# A nanobody against the ISW1 SANT domain

The target is the SANT domain of the *Saccharomyces cerevisiae* ISWI chromatin-remodeling complex ATPase ISW1.

Target sequence: NKRTYSEEEDRFILLMLFKYGLDRDDVYELVRDEIRDCPLFELDFYFRSRTPVELARRGNTLLQC

Starting nanobody, numbered sequentially along the chain: EVQLVESGGGLVQPGGSLTLSCAASGFDASTGIMAWYRQAPGKKRELVAGIYSSGNAPYMDSVKGRFTISRDNAKNSVYLQMNSLRAEDTAVYYCATIILPIDPADPGYYLLWGQGTLVTVSS

Folding the sequences together gives this model.
């Protein structure tokens, strides 16, 4: 029964998009890698299991707001 | 300056309880993840518990039901209530969070750590 992204998860996605830039074809693979590398998300199994396609869908939604 | 200061560590017998406190200064701790880590001698630092701004609080399996993380936004602080302590809980406990830098020319994040507070569970 999971669940929308938290404010912290959304903020992290946006921060990583700002860091790497939207012009990269592989930007959402980099976002996934950053999520998996961040120690504070170690117990956040939902966020760590998102695919680049899922992250791209969320990222596009966040950028339209 | 931004900092985290832990307190509340000490010597306790097995089965006892302690409350750890973490006071944040220089930033608003209410809007992000706050976490407790621990590091026992000869072991890797491990995430014990975290708390999201929503109140959602994941725990490592070995502490579930014994430890409770909580947040007091009015005091800009987080706490770790530790009950039913065991010898394997002996460690230095650290408070941690993510800090977003102010410099847009070098975007990213860094981890902010406290200096730690020692918990010893021993007869």
């Amino acid at each position: 029964n999971k669940r929308t992204y938290s404010e912290e998860e959304d903020r992290f996605i946006l921060l990583m998009l700002f860091k790497y830039g939207l012009d990269r074809d592989d930007v959402y693979e980099l976002v996934r890698d950053e999520i998996r590398d961040c120690p504070l998300f170690e117990l956040d199994f939902y966020f760590r299991s998102r695919t680049p396609v899922e992250l791209a869908r969320r990222g596009n939604t966040l950028l339209q707001c | 300056e931004v900092q985290l200061v832990e307190s509340g560590g000490g010597l306790v017998q097995p089965g006892g309880s302690l409350t750890l406190s973490c006071a944040a200064s220089g930033f608003d701790a209410s809007t992000g993840i706050m976490a407790w880590y621990r590091q026992a001698p000869g072991k890797k630092r491990e995430l014990v518990a975290g708390i999201y701004s929503s109140g959602n609080a994941p725990y490592m399996d070995s502490v579930k039901g014994r430890f409770t993380i909580s947040r007091d936004n009015a005091k800009n602080s987080v706490y770790l209530q530790m009950n039913s302590l065991r010898a394997e809980d002996t460690a230095v406990y650290y408070c941690a969070t993510i800090i977003l830098p102010i410099d847009p020319a070098d975007p990213g994040y860094y981890l902010l750590w406290g200096q730690g507070t020692l918990v010893t569970v021993s007869s």

All structures and outcomes here are computed predictions, not measurements.

## CDR2 and its neighbouring loops

What does Y52R do to binding? It sharply reduces predicted binding. In the starting design, our first incumbent, CDR2's Tyr52 rests against target Glu8 and hydrogen-bonds to target Asp44. Arginine might seem suited to these acids, but the variant has no reliable pose from which to read contacts.

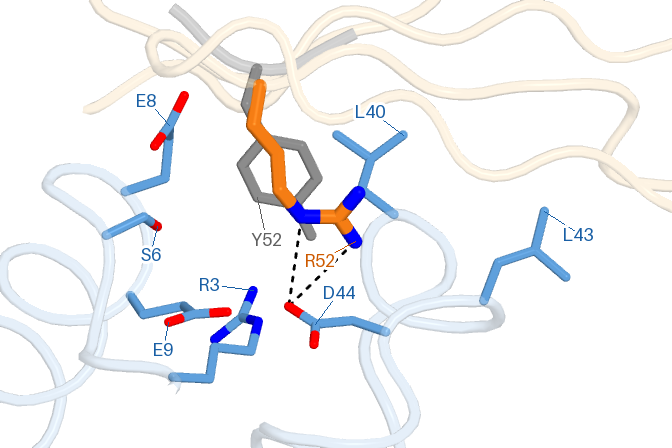
Y52R, with the old side chain gray, the new one orange, and target residues including Glu8 and Asp44 blue. Each close-up shows one of several predicted models, with close polar atoms joined by dashes; the text goes by what most predictions agree on, which may be fewer bonds.

Would you agree that G32K+S53H+P107W+Y109V improves on the incumbent? No, it is predicted to bind far worse. The binder gives up Ser53, which hydrogen-bonds to target Glu8, along with Pro107 and Tyr109, which cover the target helix from Phe12 to Lys19. With no trustworthy pose, the blame cannot be divided.

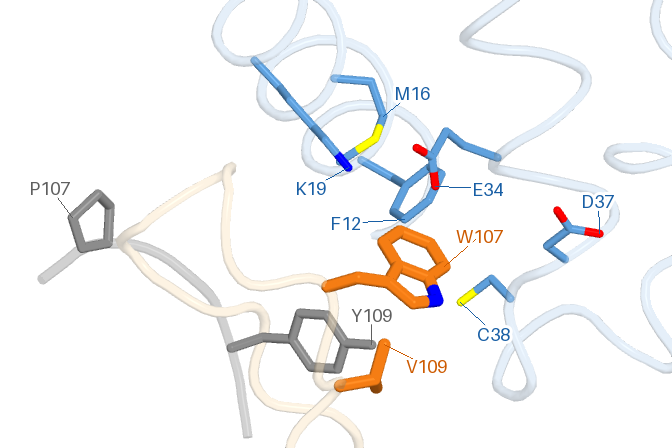
P107W and Y109V near target Phe12, Met16, Lys19 and Cys38, with the old binder laid onto the new pose.

Would Y52K bind any differently from the incumbent? Yes, far more weakly in the prediction. Binder Lys52 forms salt bridges with target Glu9 and Asp44 but approaches the positive target Arg3, while binder Tyr109 loses target Met16. Repulsion and the missing ring may outweigh the salt bridges.

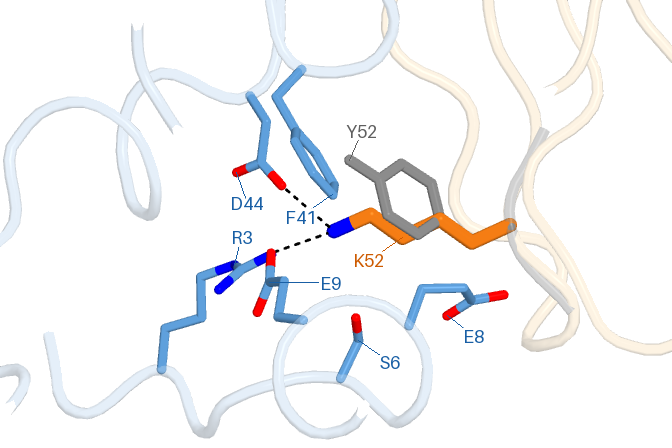
Y52K among target Arg3, Glu8, Glu9 and Asp44.

Is G32K+Y59M+T97I+P104V a weaker or stronger partner? Much weaker, the prediction suggests. The original residues only graze the target, and the variant cannot be placed reliably, so contacts leave the loss unexplained.

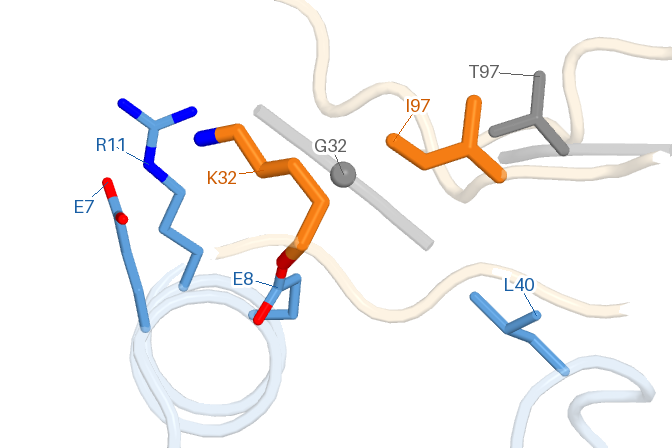
G32K and T97I with target Glu7, Glu8, Arg11 and Leu40.

## CDR1, CDR3 and the hydrophobic patch

Is I33L bad news for binding? No, predicted binding rises, and this becomes the incumbent. In CDR1, Ile33 lay against target Glu8 and Phe41. Leucine keeps Phe41, reaches target Leu40 and makes a backbone hydrogen bond to Glu8, while binder Ile98 also gains Phe41. Moving the side-chain branch outward may improve the fit in this setting.

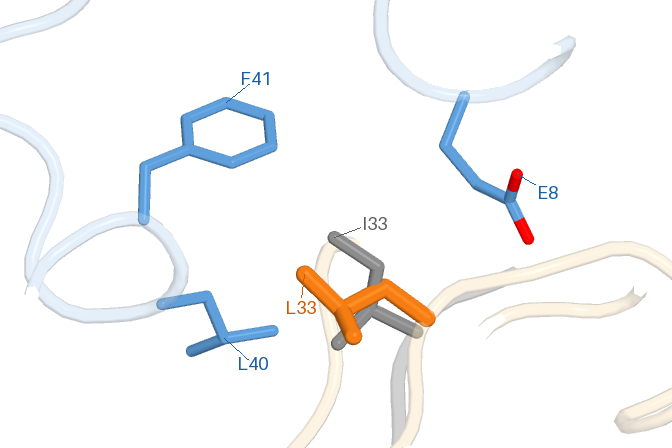
I33L beside target Glu8, Leu40 and Phe41.

Is it fair to claim that G32H makes a better binder? No, it is predicted to bind worse. Like glycine, histidine only brushes target Glu8 and Arg11, but neighbouring binder Leu33 loses its backbone hydrogen bond and CDR3 contacts shift. Any cost seems indirect and may depend on the surrounding sequence.

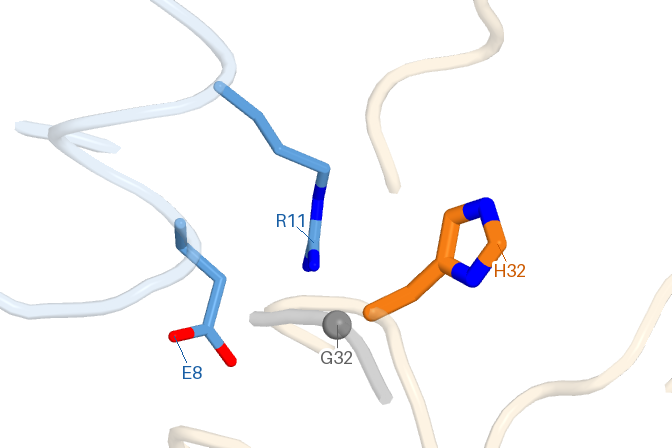
G32H beside target Glu8 and Arg11.

Would G32R+N56D+G108Y+Y109V alter binding? Yes, it is computed to be far weaker. The smaller binder Val109 retains target Phe12 and Met16 but misses Cys38. Binder Ile98 also loses Cys38, and binder Pro107 loses target Phe18. Despite some new contacts, CDR3 may sit less well, though no single change is isolated.

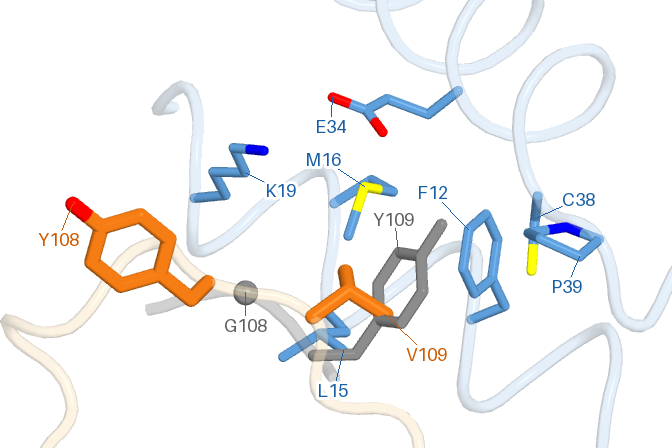
Y109V and G108Y near target Phe12, Met16, Lys19 and Cys38.

Does I98L+P107L+Y110R+L111V make a weaker or stronger partner? Stronger, by prediction, and all four CDR3 changes are carried forward. Binder Leu98 adds target Phe12 to Cys38, Leu40 and Phe41, and binder Ala35 now meets Leu40. The binder's Leu107 and Val111 keep their predecessors' partners, while position 110 still makes no lasting contact. Fuller hydrophobic packing is a plausible reason, but the credit belongs to the group.

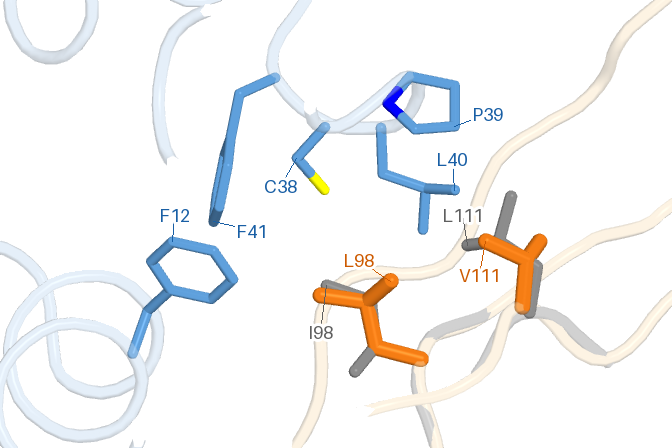
I98L and L111V with target Phe12, Cys38, Pro39, Leu40 and Phe41.

On this new incumbent, is G32H a weaker or stronger partner? Apparently neither, as predicted binding is about equal. Binder position 32 still only skims target Glu8 and Arg11, and this time no contacts are lost elsewhere.

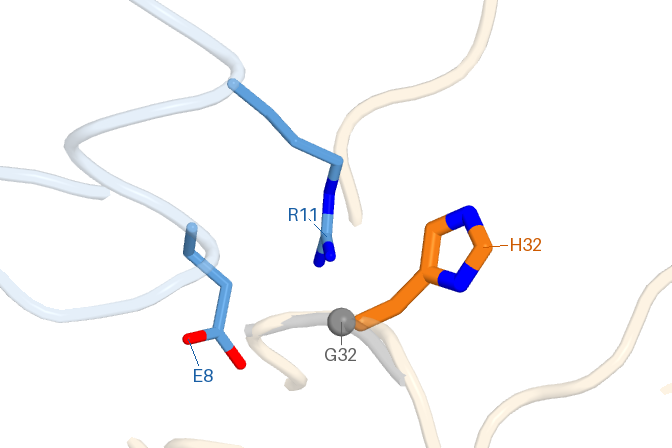
G32H with target Glu8 and Arg11.

Is I102F bad news for binding? No, the prediction is neutral. Neither side chain at this CDR3 position holds steadily to the target, and binder Leu107 loses target Phe18 without evident cost.

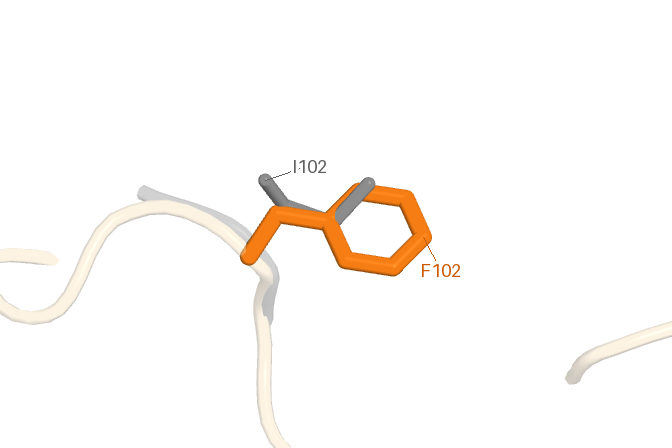
I102F, with no target residue close enough to draw.

## Around the target's Glu8 and Leu40

What is the consequence of T31K+S53K+P58W+A96L? Predicted binding is greatly reduced, and no dependable pose emerges. In the incumbent, Ser53 hydrogen-bonds to target Glu8, and Thr31 has a backbone hydrogen bond to target Arg11. Losing serine's hydroxyl or crowding the binder's small Ala96 site could matter, but neither is tested alone.

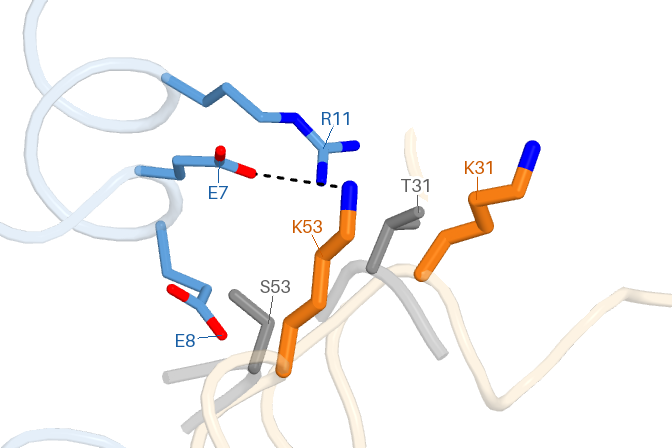
S53K and T31K near target Glu7, Glu8 and Arg11.

Would you agree that L33V binds better than the incumbent? No, it is predicted to be about equal, so leucine stays. Valine keeps target Leu40 but gives up Glu8 and Phe41. New contacts may compensate: binder Tyr52 reaches Phe41, and binder Tyr37 and Ser53 hydrogen-bond to target Glu42 and Glu7, respectively.

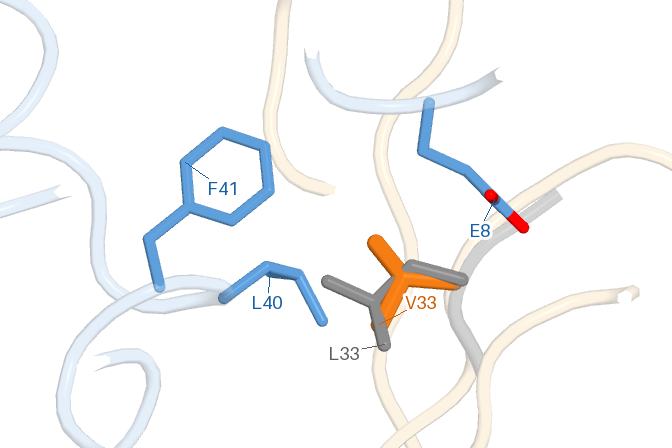
L33V beside target Glu8, Leu40 and Phe41.

## The rim of the interface

Would P101S leave binding any different? Yes, it is modelled as stronger, and this step sets a new incumbent. In CDR3, Pro101 had no persistent contact, and serine only grazes target Leu15, while binder Tyr109 loses target Met16. The contacts do not explain the gain, though removing proline's backbone constraint might help the loop settle.

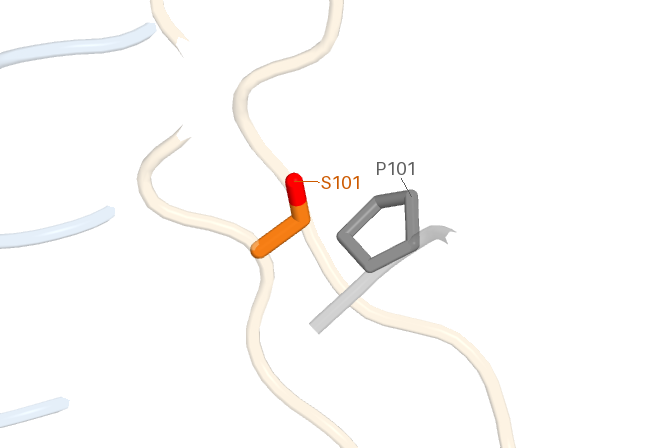
P101S, with the old binder laid onto the new pose and no target residue close enough to draw.

Is G32H+N56S+P58D+D103S a weaker or stronger partner? Neither, according to the prediction. Binder Asp58 keeps proline's contact with target Leu43 but brings a negative charge near target Asp44. Added packing, including binder Ile102 against target Phe18, may offset any repulsion.

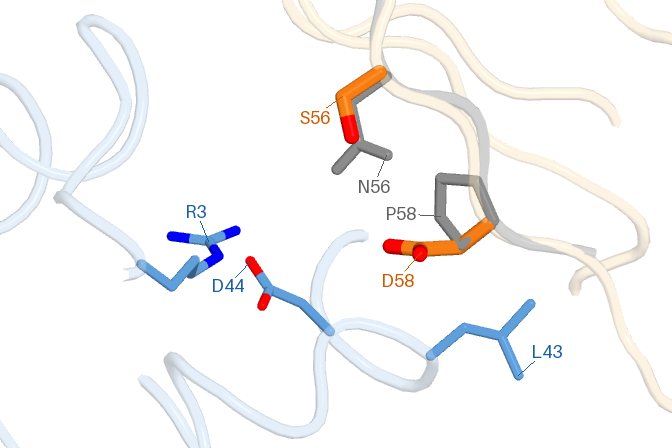
P58D and N56S near target Arg3, Leu43 and Asp44.

Is G32H alone bad news now? No, predicted binding holds level. Histidine remains at the fringe of target Glu8 and Arg11, and extra contacts from binder Leu33, Leu100 and Leu107 bring no clear benefit.

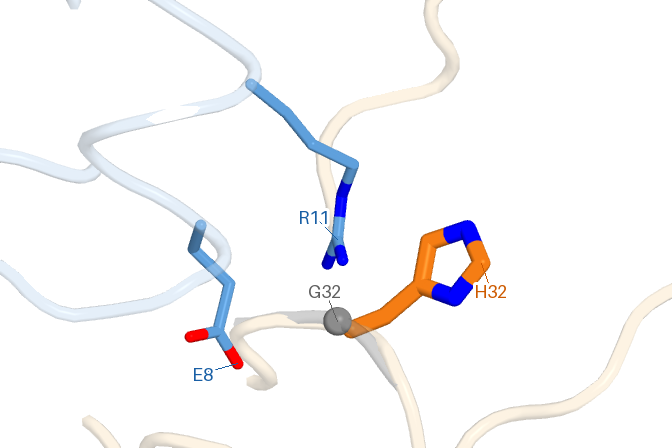
G32H near target Glu8 and Arg11.

How does P58F affect binding? It leaves predicted binding essentially unaltered. Phenylalanine lies against target Leu43 as proline and aspartate did, suggesting that this CDR2 position accepts varied side chains.

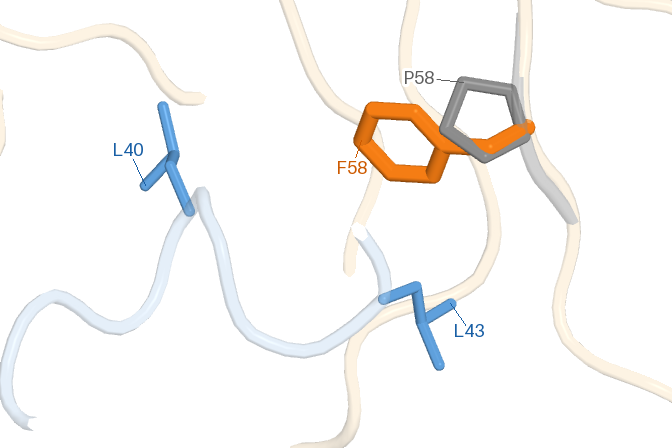
P58F beside target Leu40 and Leu43.

Can G32H+N56S+P58D+I102F be called a better binder? No, it is computed to be about equal. Binder Phe102 now nestles against target Leu14, Leu15 and Phe18. However, binder Asp58 again nears target Asp44, and binder Leu98 and Val111 lose target Phe12 and Pro39, respectively. Gains and losses may cancel.

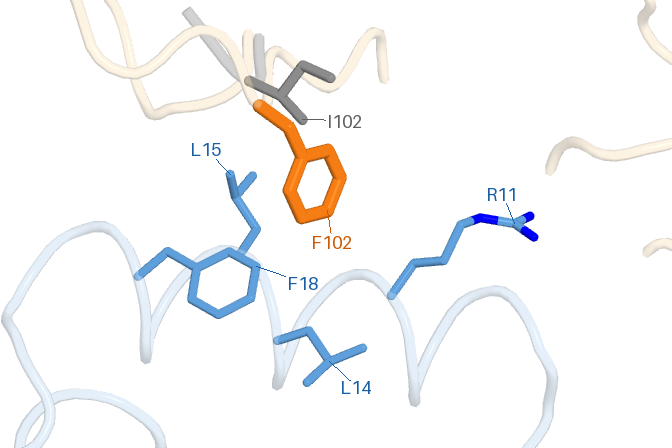
I102F with target Arg11, Leu14, Leu15 and Phe18.

## Hydrogen bonds from CDR1 and CDR2

Would Y52V bind any differently from the incumbent? Yes, it is expected to bind more weakly. Valine still touches target Glu8 but cannot hydrogen-bond to target Asp44. Together with the arginine and lysine steps, this suggests that the site suits an uncharged ring with a hydrogen-bonding tip.

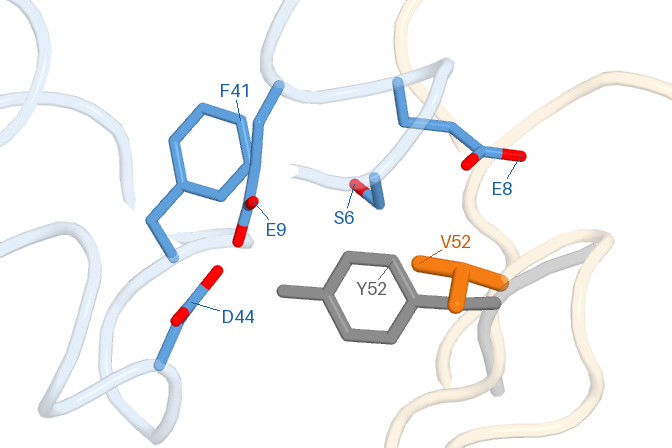
Y52V among target Glu8, Glu9, Phe41 and Asp44.

Is T31Y a weaker or stronger partner? Apparently neither, with predicted binding about the same. The hydrogen bond to target Arg11 survives, probably because it uses the binder's backbone.

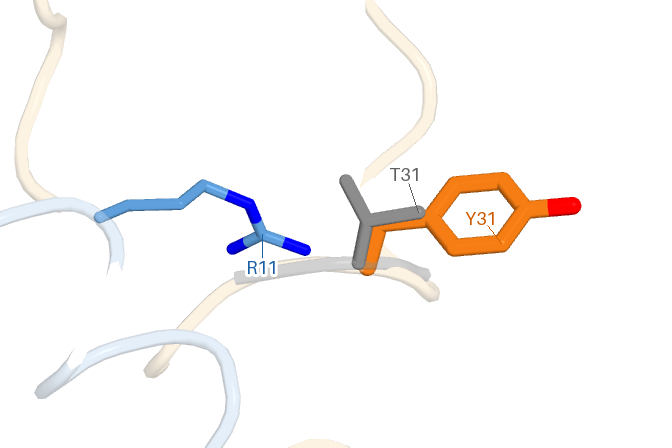
T31Y beside target Arg11.

## The whole interface

The best design carries I33L+I98L+P101S+P107L+Y110R+L111V. Its interface is modelled with confidence, and it is predicted to bind far better than the start.

Final sequence: EVQLVESGGGLVQPGGSLTLSCAASGFDASTGLMAWYRQAPGKKRELVAGIYSSGNAPYMDSVKGRFTISRDNAKNSVYLQMNSLRAEDTAVYYCATLILSIDPADLGYRVLWGQGTLVTVSS

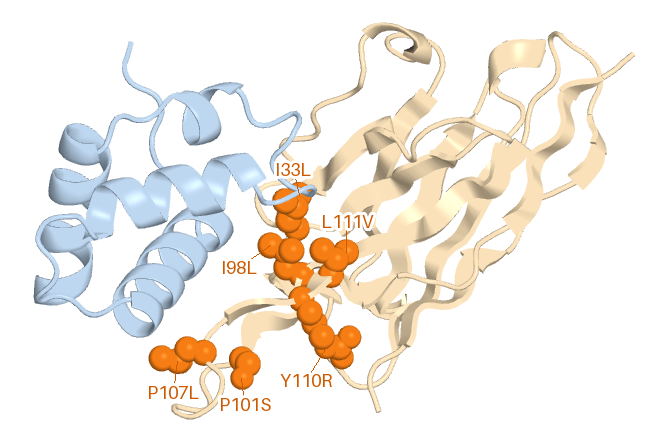
The final complex, with the target pale blue, the binder pale orange and side chains that differ from the start as orange spheres.

The predictions favor hydrophobic cover for the target loop from Cys38 to Phe41. Binder Leu33, Ala35, Leu98 and Val111 supply it, while framework Tyr37 also hydrogen-bonds to that loop's backbone. Binder Leu47 and Pro58 meet target Leu43. Along the target helix, binder Leu100 meets Leu15, binder Leu107 covers Phe18 and Lys19, and binder Tyr109 spans from Phe12 to the loop's Cys38. Serine is preferred to proline at binder position 101.

At target Glu8 and Asp44, the predictions favor keeping the binder's neutral hydrogen-bonding residues, Tyr52 and Ser53. They argue against arginine, lysine or valine at 52, even where a salt bridge forms. Replacing binder Ser53 or shrinking Tyr109 also looks risky, although that evidence comes only from combined changes. Extra bulk at binder positions 31, 32, 58 and 102 brings no predicted gain.